The binder in this study covers a mixed surface on a YkgJ family cysteine cluster protein from Polyangiales. Loops and short strands present aromatic side chains, exposed backbone and an arginine, while neighbouring helices add mostly nonpolar patches and an aspartate. The binder is a nanobody, whose variable loops are called CDR1, CDR2 and CDR3.

Target sequence: MRDAELTTLCQSCGLCCDGSLFGRVPLLPAEVPLARKHRLHVVASGSAMEQPCAALADDDGNRTCTAYEDRPAACGAFDCVLLARHRSEGGPLAPRLEAVRRVRALLATVEASGLRSGSDYDELVQRIAADFARA

Starting nanobody: QVQLVESGGGLVQPGGSLRLSCAASRSILSYSDVGWYRQAPGKERESVASHFPFGFTYYADSVKGRFTISRDNAKNTVYLQMNSLKPEDTAVYYCTTYRKSTNEDSWGQGTQVTVSS

Predicted complex (target, then binder):
Amino acid sequence: MRDAELTTLCQSCGLCCDGSLFGRVPLLPAEVPLARKHRLHVVASGSAMEQPCAALADDDGNRTCTAYEDRPAACGAFDCVLLARHRSEGGPLAPRLEAVRRVRALLATVEASGLRSGSDYDELVQRIAADFARA
Amino acid sequence: QVQLVESGGGLVQPGGSLRLSCAASRSILSYSDVGWYRQAPGKERESVASHFPFGFTYYADSVKGRFTISRDNAKNTVYLQMNSLKPEDTAVYYCTTYRKSTNEDSWGQGTQVTVSS
Repeated sequence: MRDAELTTLCQSCGLCCDGSLFGRVPLLPAEVPLARKHRLHVVASGSAMEQPCAALADDDGNRTCTAYEDRPAACGAFDCVLLARHRSEGGPLAPRLEAVRRVRALLATVEASGLRSGSDYDELVQRIAADFARA
Repeated sequence: QVQLVESGGGLVQPGGSLRLSCAASRSILSYSDVGWYRQAPGKERESVASHFPFGFTYYADSVKGRFTISRDNAKNTVYLQMNSLKPEDTAVYYCTTYRKSTNEDSWGQGTQVTVSS
């Protein structure tokens, strides 16, 4: 089933939740109490929560959200380009999983070299976009 | 410290449009999450739109389809195009940035948007 493949792709990735792509998720005021109940790291002003997300579980490369039913609206509104393509075009799954593996390997290399700060961040973004576009 | 200055607010009739601008004092927007928040009198500040380094965007349901956030990193400027404005959009609008590598955020002083007939 296509829903199972979307779940597999998303759970193999986790980049939108682990702090790799962005550092904060905006919160609506009404979402703050529930976010705190789930021990998400809400900033002092209540305007956002920090990443890596405290609800992100990693079980041997299988990445899940332990607060899925109570996700902030911004988490539900995010439409990852890989998931959008898989949803609209269908398979195959394997090339998209390989794109995820390549991006995660690239991020590990960048993290080891310190390229995540300063002007080199733009090059990282371009490499990720290119890898996802080839999937 | 990055300083943010908003402009483009004002009084507009329902159904009208405004374009807000937010100028940053330094060339760092390409590395930052940027966003617009708003606060109406007696209400808590709420997220309106966010634009992330990879070109990903978020919009609150109340503005989706009417507002567009964008950034021009070469000009160090963030924009919020607001169309089909409603009285409920009346608020002070704040530009924000957050840079993960330094754990720094910045907020502008705000610009007033008033939508009234």

Residues are numbered sequentially along each chain, without an antibody numbering scheme. All structures and binding effects here are computed, not measured, and may be mistaken. Each trial changes the nanobody and is compared with the working design, the best so far.

## Trial 1: positions 50 and 58

What happens on changing serine 50 to aspartate and tyrosine 58 to leucine? In CDR2, Ser50 grazes the target's Pro26, while Tyr58 rests against its Pro26, Ala74 and Ala77.

Result: Predicted affinity falls sharply, and no reliable pose emerges. Losing a flat ring or putting a charge beside this nonpolar patch could each be responsible.

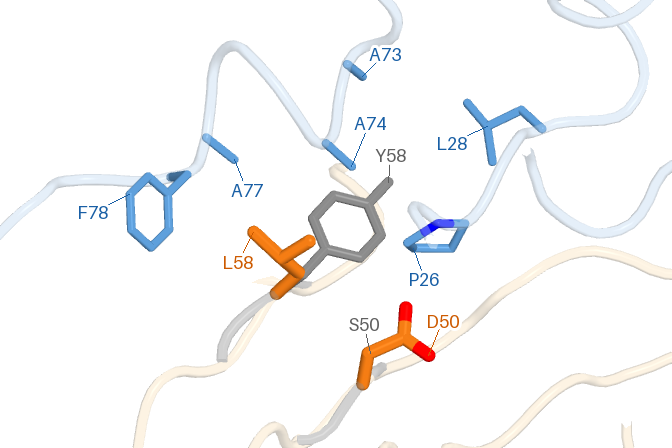
Serine 50 to aspartate and tyrosine 58 to leucine, overlaid on the earlier pose near the target's Pro26, Ala74 and Ala77, with old side chains gray, new ones orange and target residues blue. The close-ups each come from a single predicted structure, whose polar contacts are dashed; the text counts only contacts that most of the models share.

## Trial 2: positions 50 and 58 again

What about serine 50 to tryptophan and tyrosine 58 to methionine, at the same patch around the target's Pro26?

Result: The variant ranks worse, again without a dependable pose. Both trials remove the ring at 58 and enlarge residue 50, so either could be the cause.

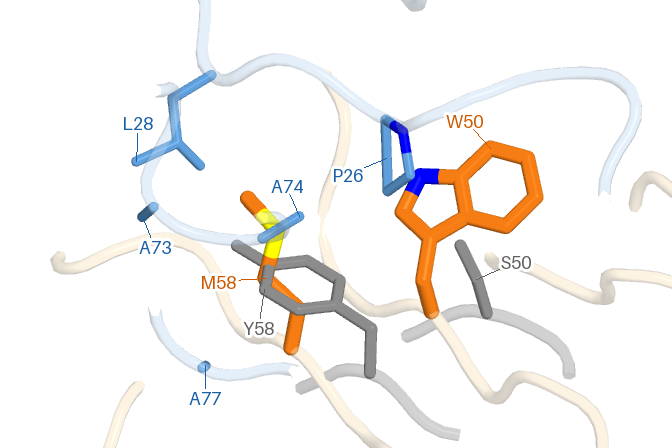
Serine 50 to tryptophan and tyrosine 58 to methionine, near the target's Pro26, Ala74 and Ala77.

## Trial 3: positions 54 and 56

What follows from phenylalanine 54 to asparagine and phenylalanine 56 to threonine? In CDR2, Phe54 lies against the target's Leu21, Val125 and Ile128, and Phe56 meets its Phe78.

Result: Predicted affinity hardly moves, and the working design stays. Asn54 only brushes the target's Leu21 and Phe22, while Thr56 contacts its Phe22 and Phe78. The contacts do not explain why losing both rings costs so little.

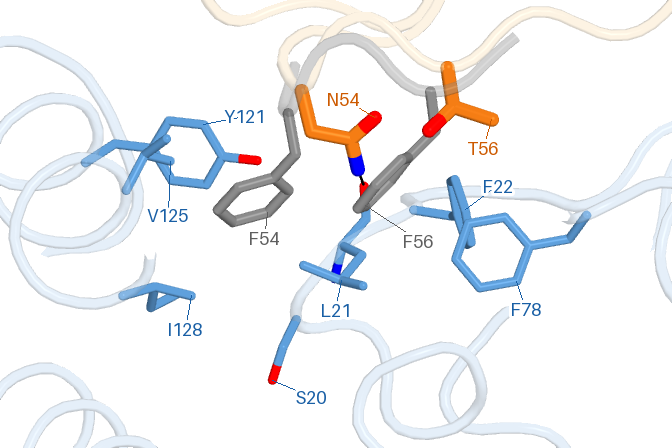
Phenylalanine 54 to asparagine and phenylalanine 56 to threonine, with the target's Leu21, Phe22, Phe78 and Val125.

## Trial 4: positions 30 and 31

How does CDR1 respond to serine 30 to phenylalanine and tyrosine 31 to serine? Ser30 skims the target's Asp122, and Tyr31 covers its Gly118, Ser119 and Asp122.

Result: The variant ranks about level and is set aside. Phe30 reaches the target's Val125, Gln126 and Ala129, Ser31 meets its Tyr121 and Val125, and both hydrogen-bond to Asp122. These contacts may simply replace what the tyrosine supplied.

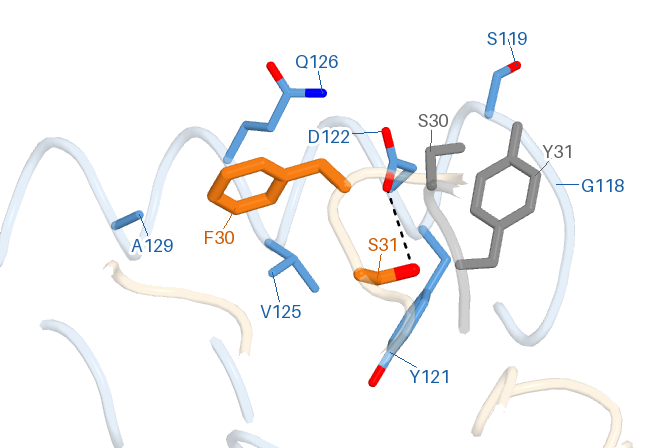
Serine 30 to phenylalanine and tyrosine 31 to serine, beside the target's Tyr121, Asp122 and Val125.

## Trial 5: positions 30, 31 and 56

What of serine 30 to tyrosine, tyrosine 31 to leucine and phenylalanine 56 to tryptophan? The old CDR1 pair sits by the target's Asp122, and Phe56 by its Phe78.

Result: The modelled interaction is about as strong as before, so nothing is kept. Tyr30 and Leu31 contact the target's Leu115, Leu31 also meets its Leu124, and Trp56 spans its Phe22 and Phe78. Extra nonpolar contact here brings no evident gain.

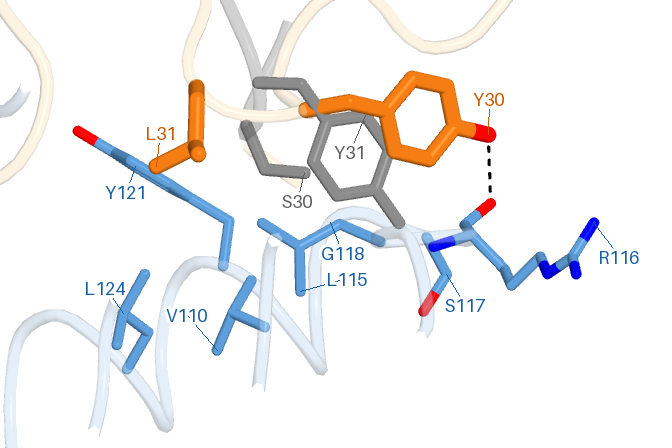
Serine 30 to tyrosine and tyrosine 31 to leucine near the target's Leu115 and Leu124, with the old binder overlaid on the new pose.

## Trial 6: position 98

What does tyrosine 98 to arginine do? This CDR3 ring lies against the target's Gly23 and Arg24.

Result: This change is predicted to diminish binding, and the pose becomes uncertain. A tyrosine ring can lie flat against backbone and arginine, whereas a second positive charge may be repelled.

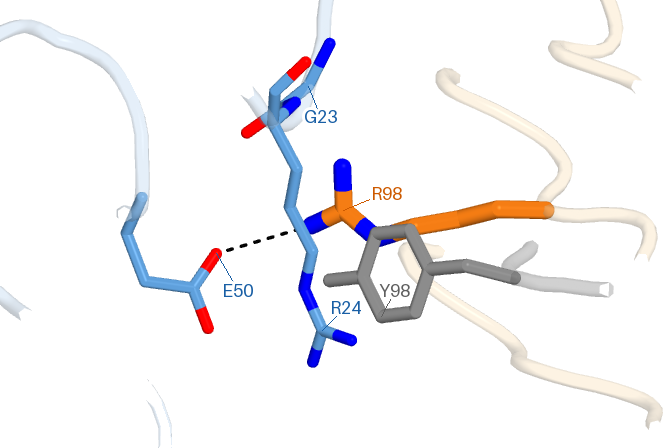
Tyrosine 98 to arginine, near the target's Gly23, Arg24 and Glu50.

## Trial 7: position 52

How does the design take phenylalanine 52 to tryptophan? Phe52, in CDR2, contacts the target's Phe22.

Result: Predicted affinity rises, and this becomes the working design. Trp52 keeps the target's Phe22, extends to its Pro26 and Phe78, and hydrogen-bonds to its Arg24 backbone. The larger ring probably fills this nonpolar site better, and its NH offers a donor that phenylalanine lacks.

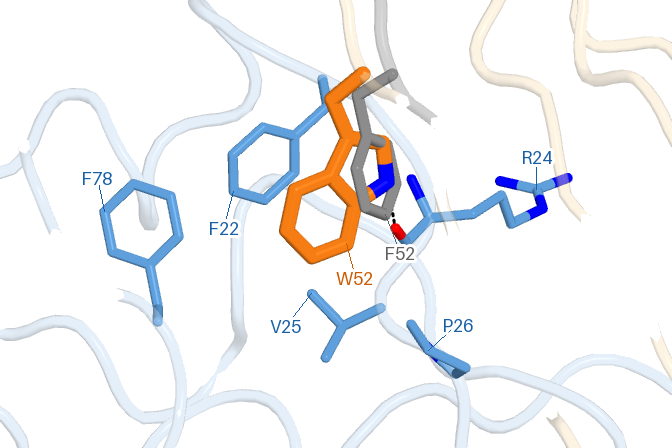
Phenylalanine 52 to tryptophan, among the target's Phe22, Arg24, Pro26 and Phe78.

## Trial 8: positions 34, 53 and 104

What comes of valine 34 to alanine, proline 53 to serine and glutamate 104 to arginine? Pro53, in CDR2, touches the target's Phe22, while the other two make no lasting target contact.

Result: The modelled interaction gets weaker. Ser53 just reaches the target's Leu21, and Ala34 and Arg104 stay out of contact. The binder's Asp33 loses its hydrogen bond to the target's Arg24 backbone, hinting at an indirect effect on loop shape.

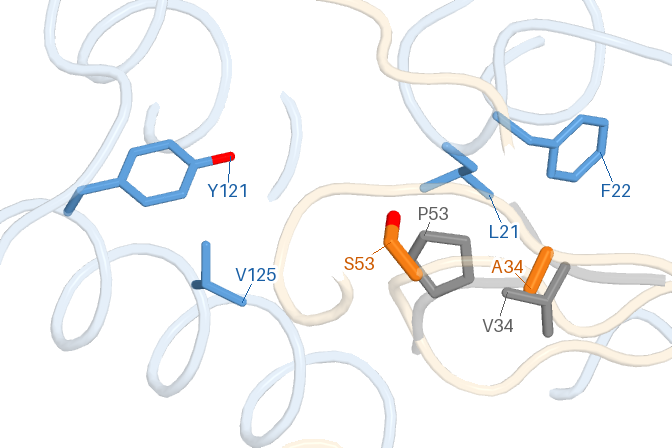
Proline 53 to serine and valine 34 to alanine, with the target's Leu21 and Phe22.

## Trial 9: positions 30 and 54

What happens with serine 30 to threonine and phenylalanine 54 to threonine? Ser30 now hydrogen-bonds to the target's Asp122, and Phe54 sits on its Leu21, Val125 and Ile128.

Result: The variant ranks far worse and docks differently. Thr30 loses steady contact, and Thr54 moves to the target's Phe78. Losing both holds on the helix may matter, since trial 3 tolerates a small polar residue at 54.

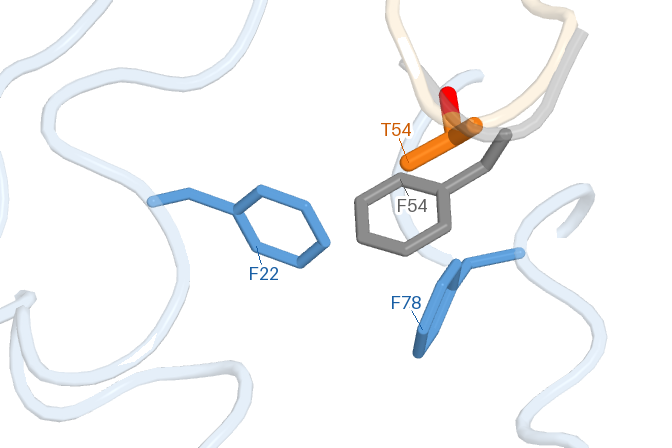
Phenylalanine 54 to threonine near the target's Phe22 and Phe78, with the old binder overlaid on the new pose.

## Trial 10: positions 52, 100 and 105

What about tryptophan 52 to asparagine, lysine 100 to arginine and aspartate 105 to glutamate? Trp52 lies among the target's Phe22, Pro26 and Phe78. In CDR3, Lys100 hydrogen-bonds to the target's Gly19 backbone, and Asp105 forms a salt bridge with its Arg24.

Result: This version is predicted to bind far more weakly, with no trustworthy pose. Given trial 7, the lost tryptophan is a likely cause, though the CDR3 changes alter reach even while preserving charge.

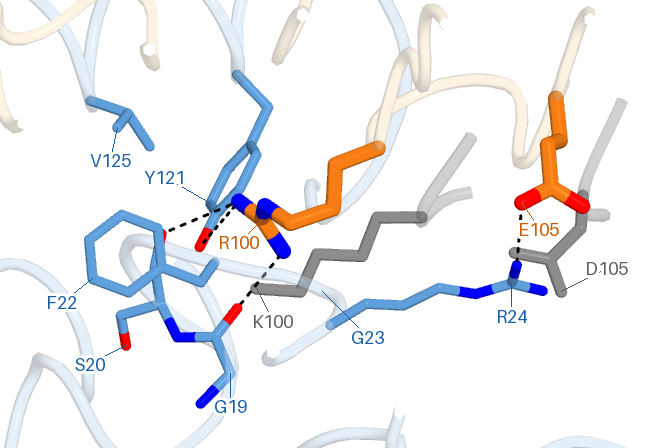
Lysine 100 to arginine and aspartate 105 to glutamate, near the target's Gly19 and Arg24.

## Trial 11: positions 33, 54 and 58

What follows from aspartate 33 to leucine, phenylalanine 54 to isoleucine and tyrosine 58 to phenylalanine? Asp33, in CDR1, touches the target's Phe22 and hydrogen-bonds to its Gly23 and Arg24 backbone. Phe54 and Tyr58 hold their original nonpolar patches.

Result: Predicted affinity is essentially unchanged, and the working design stands. In a shifted pose, Leu33 meets the target's Arg24, Ile54 its Ala129, and Phe58 its Ala73, Ala74 and Ala77. The hydroxyl at 58 appears dispensable in this combination.

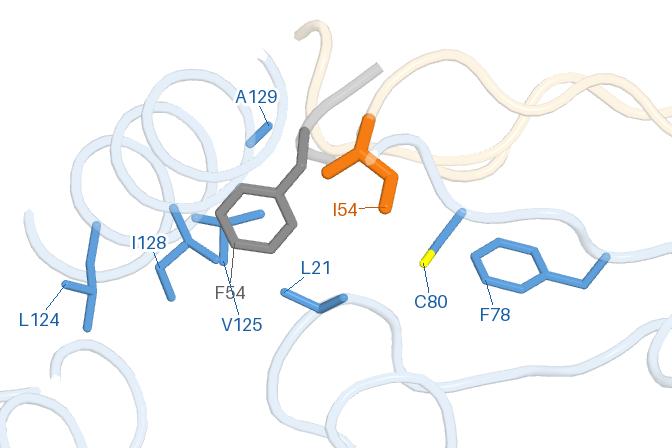
Phenylalanine 54 to isoleucine, with the target's Leu21, Val125, Ile128 and Ala129.

## Trial 12: position 98 again

What does tyrosine 98 to glycine do at the contact with the target's Gly23 and Arg24?

Result: Predicted affinity falls steeply, and no pose is well supported. Glycine adds no charge, so this and trial 6 together suggest that the tyrosine side chain itself matters. Added loop flexibility may also contribute.

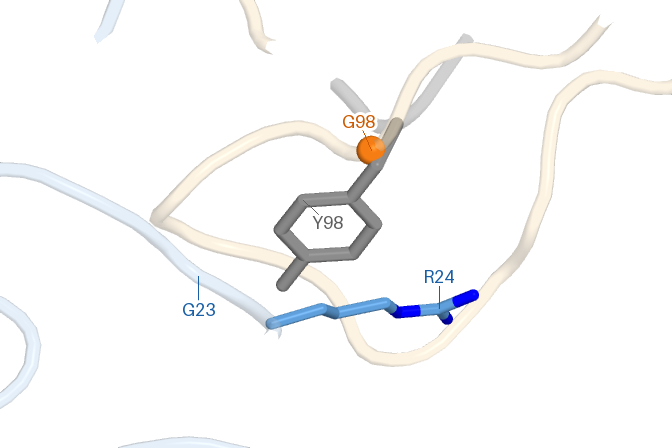
Tyrosine 98 to glycine, beside the target's Gly23 and Arg24.

## Trial 13: positions 31, 33 and 53

How do tyrosine 31 to phenylalanine, aspartate 33 to glutamine and proline 53 to serine fare together? Tyr31 now touches the target's Gly118 and Tyr121. Asp33 bonds to its Gly23 and Arg24 backbone and, like Pro53, contacts its Phe22.

Result: The trio is predicted to boost binding and is carried forward. The pose shifts, and the Phe31 backbone hydrogen-bonds to the target's Gln126. Gln33 keeps the backbone bonds and also leans on the target's Arg24, while Ser53 bonds to its Leu21 backbone.

Glutamine can both donate and accept hydrogen bonds, which may suit exposed backbone, but no change can be credited alone. Ser53 also appears in the lower-ranked trial 8, so context may matter. Trp52 loses its hydrogen bond, suggesting that its value lies mainly in packing.

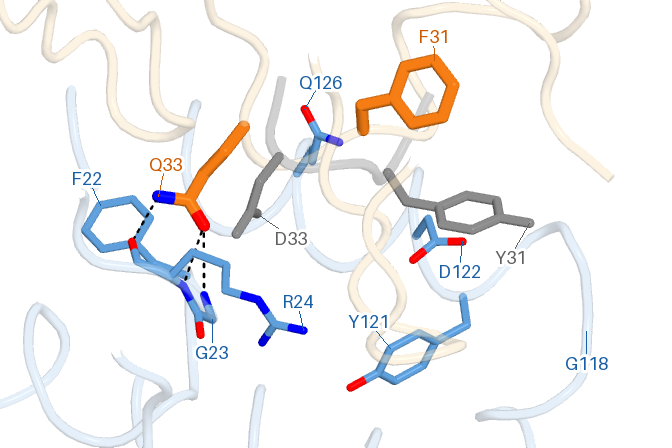
Aspartate 33 to glutamine and tyrosine 31 to phenylalanine, with the target's Phe22, Gly23, Arg24 and Gln126.

## Trial 14: positions 53, 99 and 103

What of serine 53 to asparagine, arginine 99 to lysine and asparagine 103 to glycine? Ser53 bonds to the target's Leu21 backbone. In CDR3, Arg99 forms a salt bridge with the target's Asp122, and Asn103 hydrogen-bonds to its Arg24.

Result: The variant ranks worse. Asn53 keeps the bond and adds contact with the target's Phe22, but Lys99 only grazes its Ser119 and Asp122, and Gly103 loses touch. The binder's Gln33 also drops its bond to the target's Gly23. These polar losses plausibly outweigh the gain.

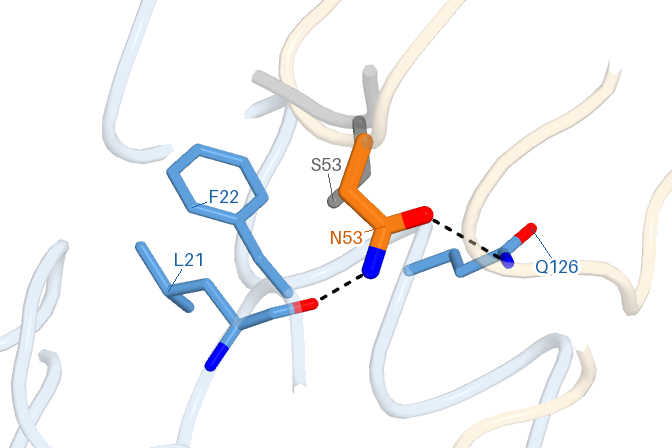
Serine 53 to asparagine, beside the target's Leu21 and Phe22.

## Trial 15: positions 30 and 101

What comes of serine 30 to glycine and serine 101 to alanine? Ser30 lightly touches the target's Asp122 and Gln126. Ser101, in CDR3, rests on the target's Tyr121 and hydrogen-bonds to its Asp122.

Result: The modelled interaction gets stronger, and both changes join the working design. The Gly30 backbone bonds to the target's Asp122, while Ala101 merely brushes its Leu115 and Ser117. The binder's Ser32 now contacts the target's Tyr121, and Ser53 switches its hydrogen bond to that tyrosine. Trimming side chains may let the loops settle better against the helix.

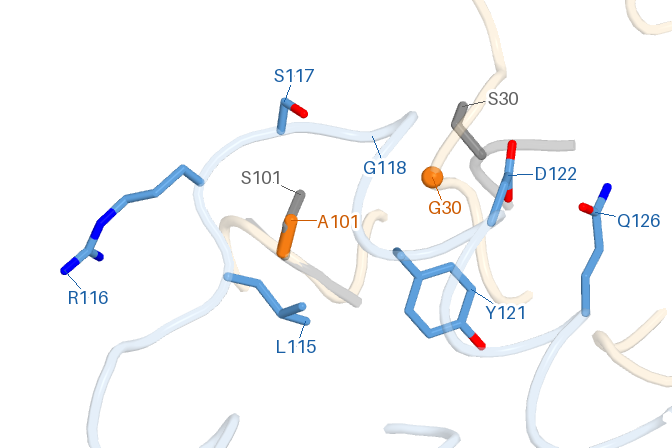
Serine 30 to glycine and serine 101 to alanine, near the target's Leu115, Ser117, Tyr121 and Asp122.

## Trial 16: positions 33, 53 and 54

What happens on changing glutamine 33 to phenylalanine, serine 53 to tyrosine and phenylalanine 54 to leucine? Gln33 bonds to the target's Gly23 and Arg24 backbone, and Ser53 to its Tyr121. Phe54 contacts its Leu21, Phe22, Val125, Ile128 and Ala129.

Result: Predicted affinity falls a long way. The pose shifts, Phe33 makes no stable contact, and Gly30 loses its bond to the target's Asp122. Tyr53 finds the target's Leu21 and Val125, and Leu54 reaches its Phe132. The added bulk probably disrupts the close fit of the polar contacts.

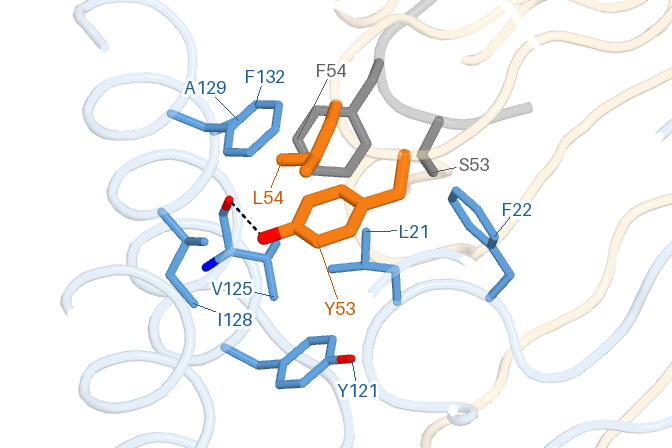
Serine 53 to tyrosine and phenylalanine 54 to leucine, with the target's Leu21, Tyr121, Val125 and Phe132.

## Trial 17: position 54

What does phenylalanine 54 to glutamine do alone? The ring occupies the nonpolar patch between the target's Leu21, Phe22 and helix residues Val125, Ile128 and Ala129.

Result: The variant is predicted to bind more weakly. Gln54 turns to the target's Val81 and Phe132, and the binder's Gly30, Ser32 and Ser53 lose their contacts with the helix. The ring seems to steady this particular arrangement, although the starting design tolerates its loss in trial 3.

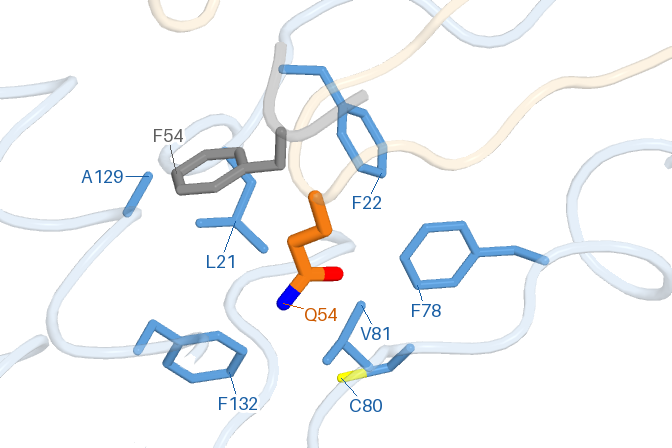
Phenylalanine 54 to glutamine, with the target's Leu21, Phe22, Val81 and Phe132.

## The final design

The best design overall comes from trial 15. It combines phenylalanine 52 to tryptophan, tyrosine 31 to phenylalanine, aspartate 33 to glutamine, proline 53 to serine, serine 30 to glycine and serine 101 to alanine. It ranks far better than the start, with moderate confidence in its predicted interface.

Final nanobody: QVQLVESGGGLVQPGGSLRLSCAASRSILGFSQVGWYRQAPGKERESVASHWSFGFTYYADSVKGRFTISRDNAKNTVYLQMNSLKPEDTAVYYCTTYRKATNEDSWGQGTQVTVSS

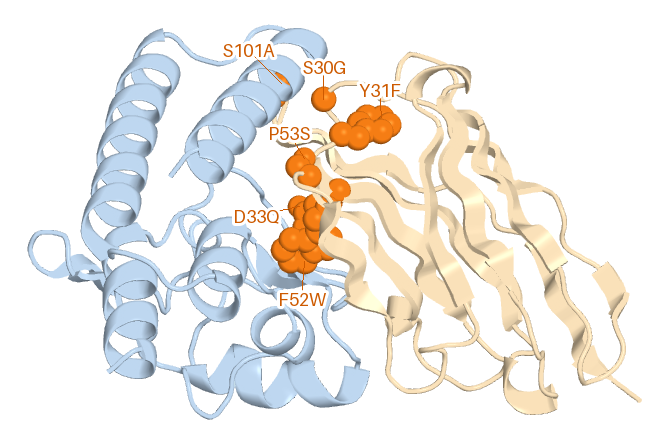
The whole final complex, with the target pale blue, the binder pale orange and the side chains that differ from the start as orange spheres.

## What this target wants

The predictions favor aromatic residues on the target's nonpolar patches. Single changes support tryptophan at binder position 52 against the target's Phe22, Pro26 and Phe78, tyrosine at 98 against its Gly23 and Arg24, and, in the final arrangement, phenylalanine at 54 by its Leu21 and Val125. A ring at 58 also looks useful, while 56 seems more forgiving.

Evidence for the other positions comes from combined changes. The favored binder has glutamine at 33 for the target's exposed backbone, and small residues at 30, 53 and 101 near its Tyr121 and Asp122. It retains Lys100 by the target's Gly19 and Asp105 opposite its Arg24.

The predictions argue against replacing Tyr98 with arginine or glycine, enlarging residue 50 while removing the ring at 58, and crowding positions 33 and 53 with aromatic side chains.